Mutating a helical minibinder against a DUF2089 protein

The target was a DUF2089 domain-containing protein from Enterococcus, and the sequence used may represent just one domain of it.

Target sequence: MKKEGVPRWILDLNEQEMEFVKSFLLSSGSIKELAGEYSLSYPTVRKRLDKLIQKIQVSERKDNDQVVKLIHQLEREGKIDRTIAKTVVNEYSKSLNCLLVD

The binding site lay mostly on helices in the target's C-terminal half, where hydrophobic side chains sit among polar and charged ones. A minibinder of 78 residues met this surface with two helices.

Starting binder sequence: NPSIARRIRIIRAQKRFVSSLLRFFRRPLKRLKELLEEEGEEDEEIEEEIEEVEDIIDQPEDLFDDLEYEEEQLEEAQ

Modelled complex:
């Protein structure tokens, strides 16, 4: 249960980032309240939030990528082993990242 | 629309990768079928290997077809 079914975007966040998400939700999405809580300026909090949103979006794209899903499905069915699946996903991700950076 | 163009580029990269996977598996599949023909089509071990490779290939083939369809839909939306 620990890691099965946990979305990738949660796994990719560190402890401080998870605390930030929790604080944002508890403030009902009020950046003004969040800035007060962290003793930071509104623009600083906005920048942190935007960076965090981008990180989550990247994690979601990886988790929903049809090729990545395919490789993991083949692994779950025992058709390829875990080491091979990891290597193939890494090679694919490198290829895709190179294309998207441009 | 730049967002659509970016999505199309991603799909094309995905198709290239899946095509490479399919070629990687289709070569040994062709060889296995040739071996079965040489041995009179009654080698159970070769038949099992053929079925295993075909099982691996089915899902990548389906994904390639889905990617082609999605690409076509996006191109029509441009």
């Amino acid at each position: 249960m620990k890691k099965e079914g946990v979305p990738r975007w949660i796994l990719d966040l560190n402890e401080q980032e998870m605390e930030f998400v929790k604080s944002f939700l508890l403030s009902s999405g009020s950046i003004k309240e969040l800035a007060g809580e962290y003793s930071l300026s509104y623009p600083t909090v906005r920048k942190r939030l935007d960076k965090l949103i981008q990180k989550i979006q990247v994690s979601e794209r990886k988790d929903n990528d049809q090729v990545v899903k395919l490789i993991h499905q083949l692994e779950r069915e025992g058709k390829i082993d875990r080491t091979i699946a990891k290597t193939v996903v890494n090679e694919y991700s490198k290829s895709l990242n190179c294309l998207l950076v441009d | 629309n730049p967002s659509i163009a970016r999505r199309i580029r991603i799909i094309r990269a995905q198709k290239r990768f899946v095509s490479s996977l399919l070629r990687f598996f289709r070569r040994p599949l062709k060889r296995l079928k040739e071996l079965l023909e040489e041995e009179g089509e009654e080698d159970e071990e070769i038949e099992e290997e053929i079925e295993e490779v075909e099982d691996i290939i089915d899902q990548p083939e389906d994904l390639f077809d889905d990617l082609e369809y999605e690409e076509e839909q996006l191109e029509e939306a441009q």

All structures and effects described here came from computation, and none from experiment.

On the binder's first helix, I10 lay against target L100, and F17 against target V67, V88 and Y92. Between them, Q14 hydrogen-bonded to target D65 and Y92 while resting on V67 and Y92. On the second helix, D55 and I56 met target K79, Q59 reached target L74 and E77, P60 touched target L70, and L63 covered target Q66, V67 and L70. Each design was made from, and compared with, the best one so far, called the baseline. Mutations always refer to binder residues.

1. Carrying Q59A, the binder was predicted to bind like the baseline. The glutamine, on the second helix, had rested against target L74 and donated a hydrogen bond to target E77. Alanine lost both interactions and only grazed target L70 and Q73. A hydrogen bond exposed to water often adds little, because water can replace either partner, and that may have applied here. The starting design remained the baseline.

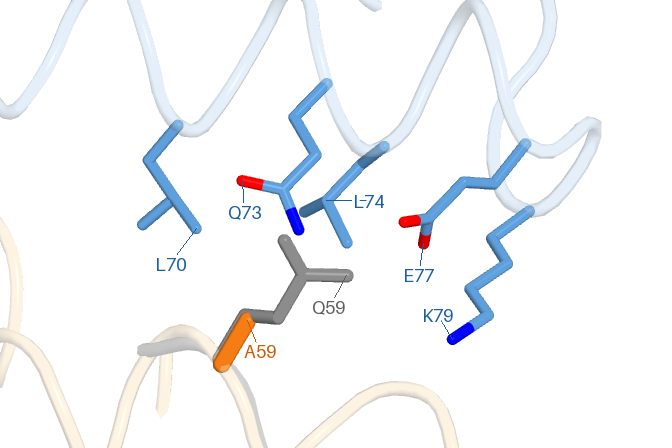
Q59A near target L70, Q73, L74 and E77, with the old side chain in gray, the new one in orange and target residues in blue. Dashes in these pictures mark polar contacts in a single prediction; the description keeps to bonds found in a majority of the models.

2. Q59A together with A77L was binding-neutral in the prediction. Position 59 again traded its contacts with target L74 and E77 for a light touch on L70 and Q73. Binder position 77, near the end of the second helix, made no lasting contact as either alanine or leucine, so the larger hydrophobic group apparently had nothing to bury itself against. Neither mutation was kept.

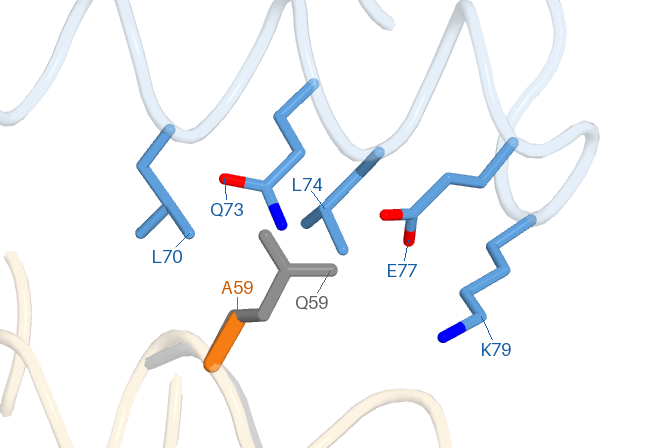
Q59A among target L70, Q73, L74, E77 and K79.

3. As a result of Q14L and P60M, predicted affinity decreased sharply. The variant could not be placed reliably on the target, so its new contacts were unknown. Leucine cannot make the hydrogen bonds that Q14 had made to target D65 and Y92, which offers a plausible explanation. However, the proline next to target L70 had also been replaced, and the loss could not be assigned to either mutation alone. Both were discarded.

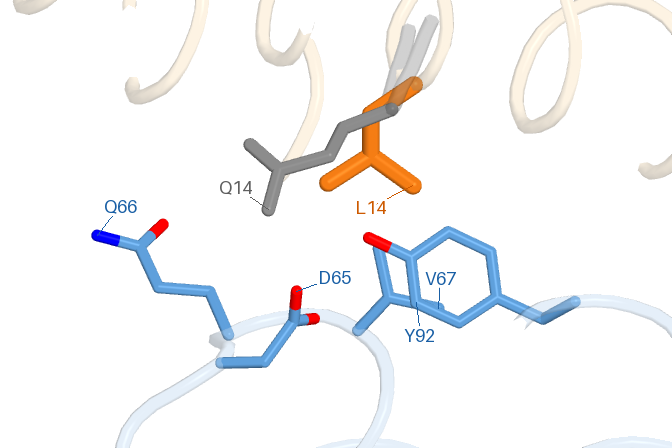
Q14L, with the variant laid onto the earlier design's pose, beside target D65, Q66, V67 and Y92.

4. Put simply, R6Q was expected to leave the binder sticking to the target just as before. Arginine at this early position in the first helix only brushed target L100, and glutamine did the same. The positive charge seemed to contribute little at this edge of the site, and the baseline stayed as it was.

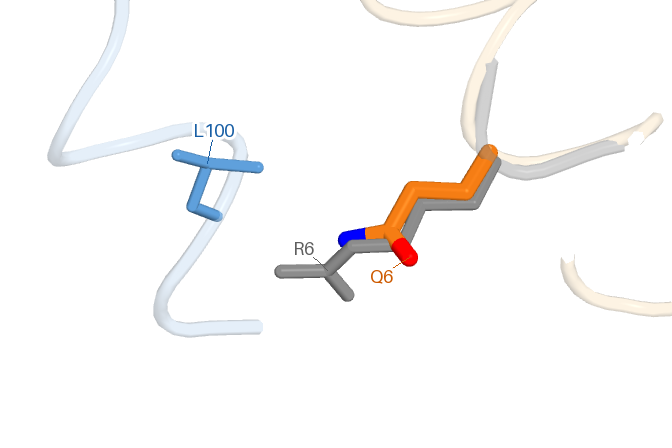
R6Q and target L100.

5. The variant with Q14S and Q59N was predicted to associate with the target far less readily than the baseline. No trustworthy bound arrangement emerged. Both mutations shortened a polar side chain, and serine may have been too small to bridge target D65 and Y92 or to cover V67. Since position 59 had tolerated alanine, suspicion fell mainly on Q14S, although asparagine was not tested separately. Neither was carried forward.

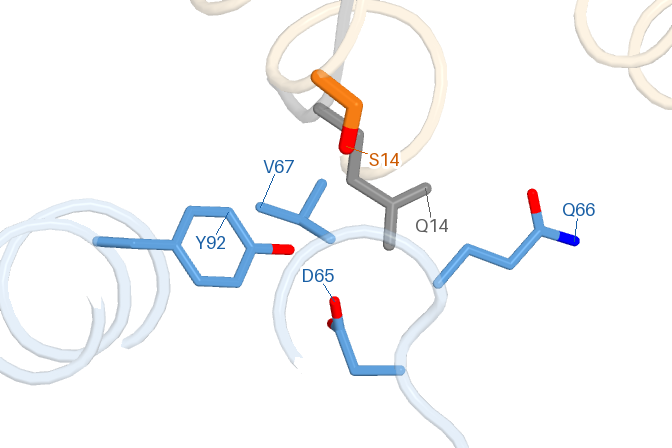
Q14S near target D65, Q66, V67 and Y92, with the variant superimposed on the earlier design's pose.

6. The Q14R and E70L variant showed poorer predicted binding. Arginine put a longer, charged side chain where glutamine had fitted between target D65 and Y92. Leucine removed an acidic group from the binder's second helix that had only skimmed target Q66. The model left the binder's placement uncertain, so contacts could not explain the decline or apportion it between the mutations. The baseline was unchanged.

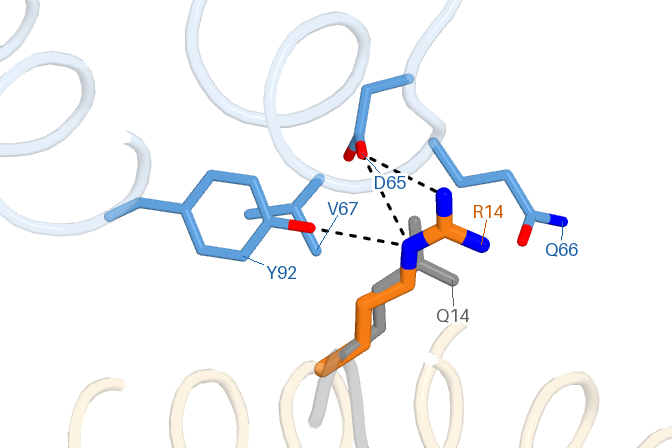
Q14R with target D65, Q66, V67 and Y92.

7. Carrying A13F and E52N, the binder was predicted to bind better than the baseline. Alanine 13, on the first helix, had scarcely reached target L96 and L99. Phenylalanine nestled against both, and against target Y92 and S95. A large aromatic ring suits such a mostly hydrophobic patch because it shields nonpolar surface from water. Position 52, on the second helix, had no persistent contact before or after losing its charge. The contacts therefore suggested F13 as the source of the gain, but no design isolated it. Both mutations entered the new baseline.

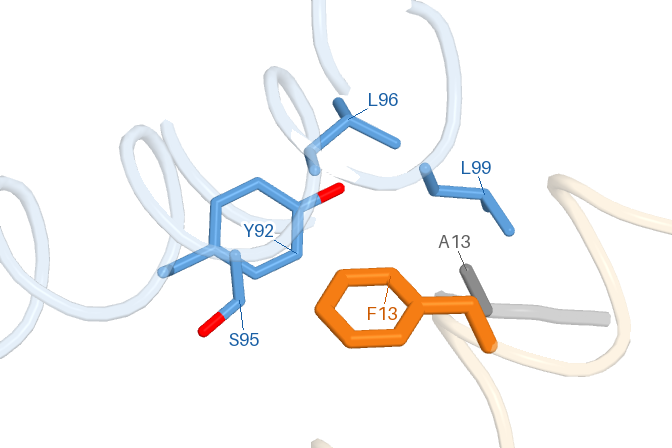
A13F and target Y92, S95, L96 and L99.

8. Q14R combined with F25K was a loss for predicted binding. The arginine looked well connected: it formed a salt bridge with target D65, hydrogen-bonded to Q66 and Y92, and still lay against V67 and Y92. Farther along the first helix, lysine gave up the faint contact that F25 had made with target I80. These contacts did not readily explain the result. Confining a long, charged side chain may have cost more than the salt bridge repaid, or F25 may have mattered more than it appeared to. Both mutations were dropped.

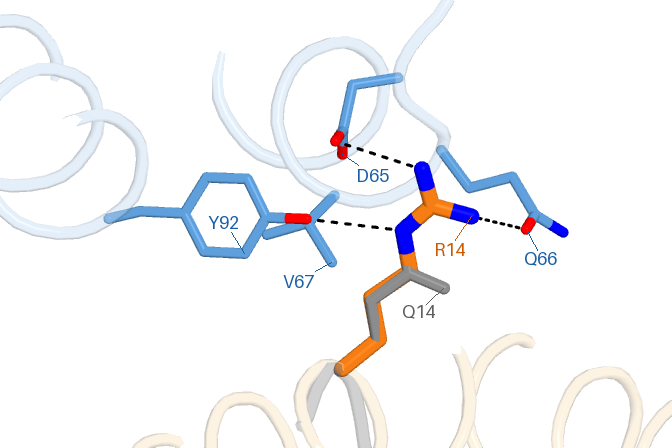
Q14R alongside target D65, Q66, V67 and Y92.

9. With L67F, computed affinity held. The binder's leucine, on the second helix, had only glanced off target Q66, whereas phenylalanine settled against target Q66 and V67. Extra contact thus brought no evident benefit, perhaps because this partly polar margin offered little hydrophobic surface to bury. The baseline kept its leucine.

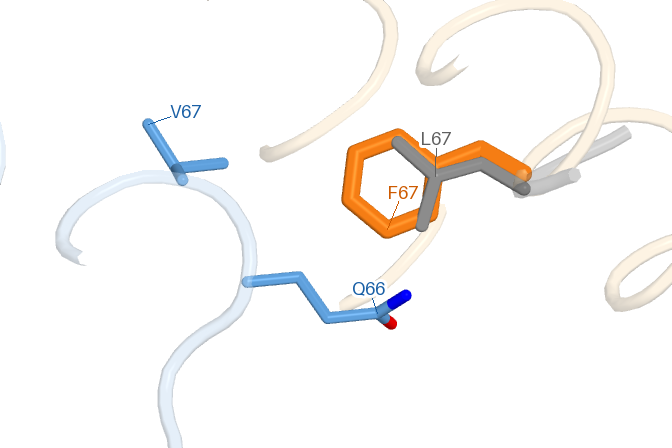
L67F beside target Q66 and V67.

10. In the model, K15M made the binder stick to the target just as before. Although position 15 directly followed Q14 in sequence, neither lysine nor methionine engaged the target. Successive residues in a helix point about 100 degrees apart, so neighbours can have very different surroundings. The mutation was not kept.

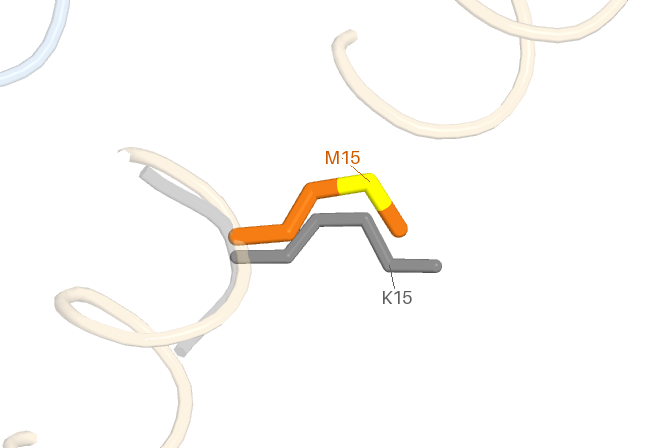
K15M, with no target residue close enough to be drawn.

11. The S19N variant was predicted to associate with the target as readily as the baseline. This exchanged one small polar residue for another on the first helix. Neither made a sustained contact with the target, which was consistent with the neutral result, and serine was retained.

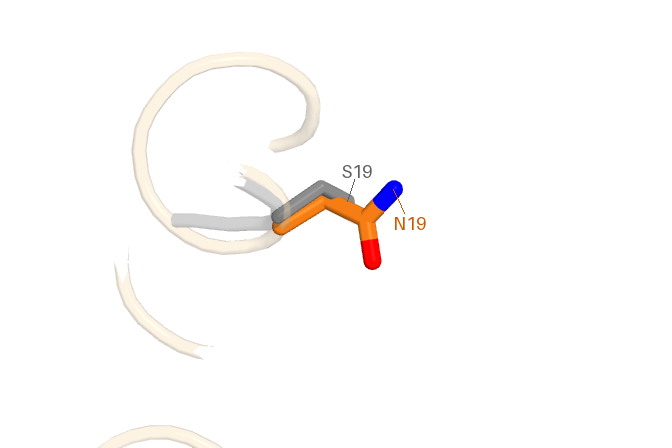
S19N, which had no target residue near enough to show.

12. The Q14D variant showed poorer binding in the prediction. Aspartate preserved the contacts with target V67 and Y92, including the hydrogen bond to Y92, and binder I10 gained a contact with target R61. But the hydrogen bond to target D65 gave way to two negative charges close together, which probably repelled each other. This mutation stood alone, so it directly showed that position 14 mattered in the model. Together with the leucine, serine and arginine designs, it suggested a need for glutamine's combination of moderate length, neutrality and hydrogen bonding. Q14 stayed.

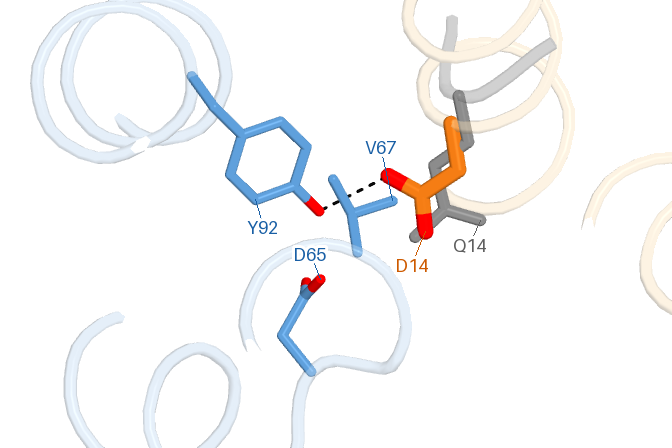
Q14D next to target D65, V67 and Y92.

13. Carrying K30A and Q59A, the binder was expected to bind like the baseline. Position 30, on the first helix, stayed clear of the target as either residue. Alanine 59 once more gave up the hydrogen bond to target E77 and just reached L70 and Q73. That bond therefore appeared dispensable in the baseline containing F13 and N52 as well. Neither mutation was adopted.

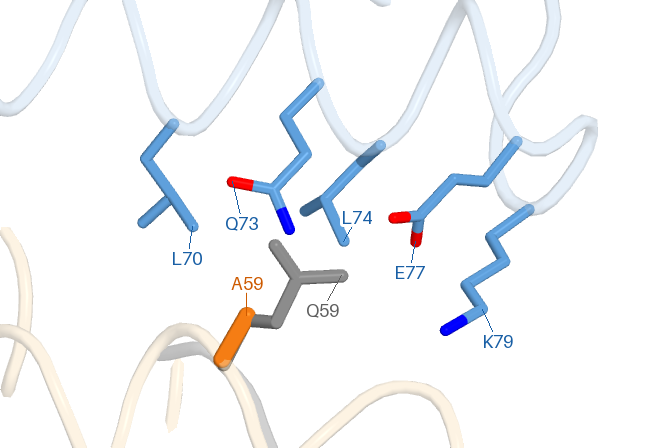
Q59A with target L70, Q73, L74, E77 and K79 around it.

14. E49Q was computed to be binding-neutral. It removed a negative charge from the second helix while nearly preserving the side chain's shape. Neither form had a stable contact with the target, and any longer-range effect of the charge was apparently too small to show. The baseline kept E49.

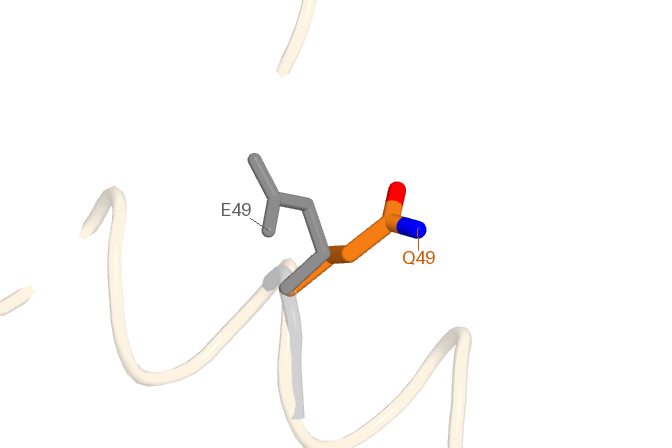
E49Q, with no target residue within drawing distance.

15. After L67F and A77L, predicted affinity held. Phenylalanine again turned a marginal contact with target Q66 into a fuller one with Q66 and V67, while binder position 77 remained unengaged. Each mutation had already appeared in a neutral design, and pairing them revealed no joint benefit. Both were set aside.

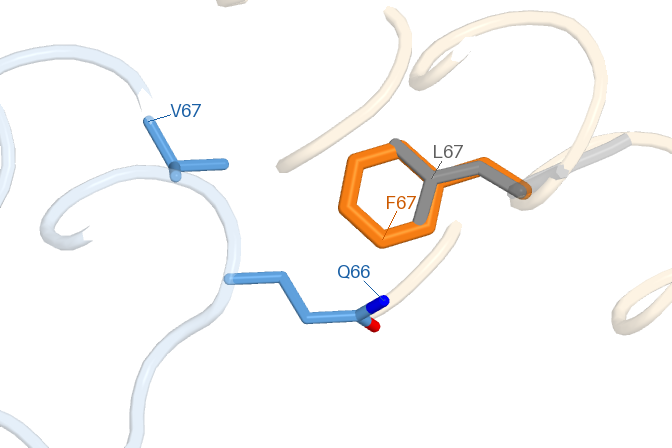
L67F against target Q66 and V67.

16. Put simply, P60L was predicted to make the binder stick to the target more tightly. Both proline and leucine lay against target L70, but contacts shifted elsewhere. Binder R9 now met target L99, L21 met target V88, and N52 met target K79, while the backbone hydrogen bond between binder D55 and target K79 was lost. Proline lacks the backbone NH used in helical hydrogen bonding, so leucine may have made the second helix more regular and let the whole binder seat better, while still offering L70 a hydrophobic partner. The earlier P60M design could not test this idea, because it also lacked Q14. P60L joined the baseline.

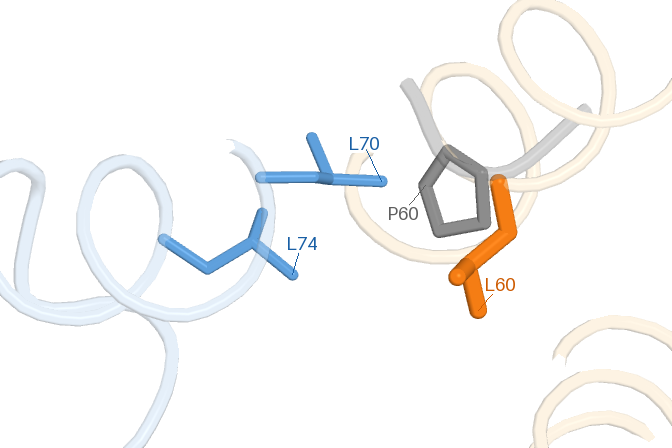
P60L near target L70 and L74.

The best design overall carried A13F, E52N and P60L. It was predicted to bind far better than the starting design, and its interface was modelled with confidence.

Final binder sequence: NPSIARRIRIIRFQKRFVSSLLRFFRRPLKRLKELLEEEGEEDEEIEEEIENVEDIIDQLEDLFDDLEYEEEQLEEAQ

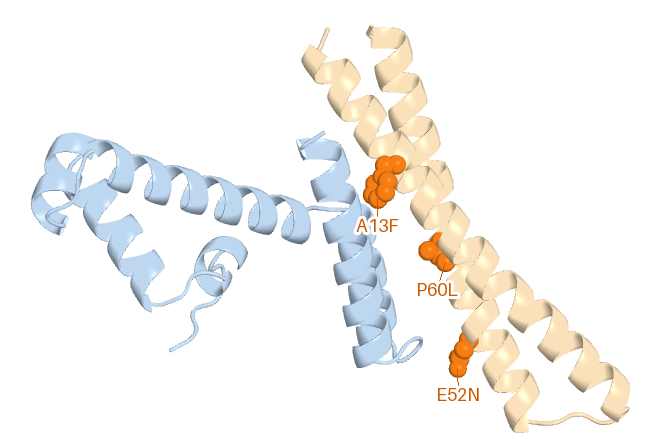
The whole final complex, with the target in pale blue, the binder in pale orange and the side chains that differ from the start as orange spheres.

The predictions favored a binder whose first helix laid hydrophobic side chains around a well-fitted polar one. Glutamine at 14 linked target D65 and Y92, and every design that replaced it fared worse, though only aspartate was tested alone. Beside it, the favored design had a large aromatic residue at 13, introduced together with N52, covering target Y92, S95, L96 and L99. Binder I10, F17, L21 and F25 extended the contact surface to target L100, V67, V88 and I80, although their individual contributions were not isolated.

On the second helix, the predictions favored leucine over proline at 60, against target L70. It was flanked by hydrophobic I56 and L63, which covered target L74 and V67, with polar N52 hydrogen-bonding to target K79. Position 59 did not need its glutamine, extra bulk at 67 added nothing evident, and mutations at 6, 15, 19, 30, 49 and 77 appeared in neutral designs. Above all, the predictions argued against placing a negative charge beside target D65, and against trading Q14 for a shorter, purely hydrophobic or longer charged side chain.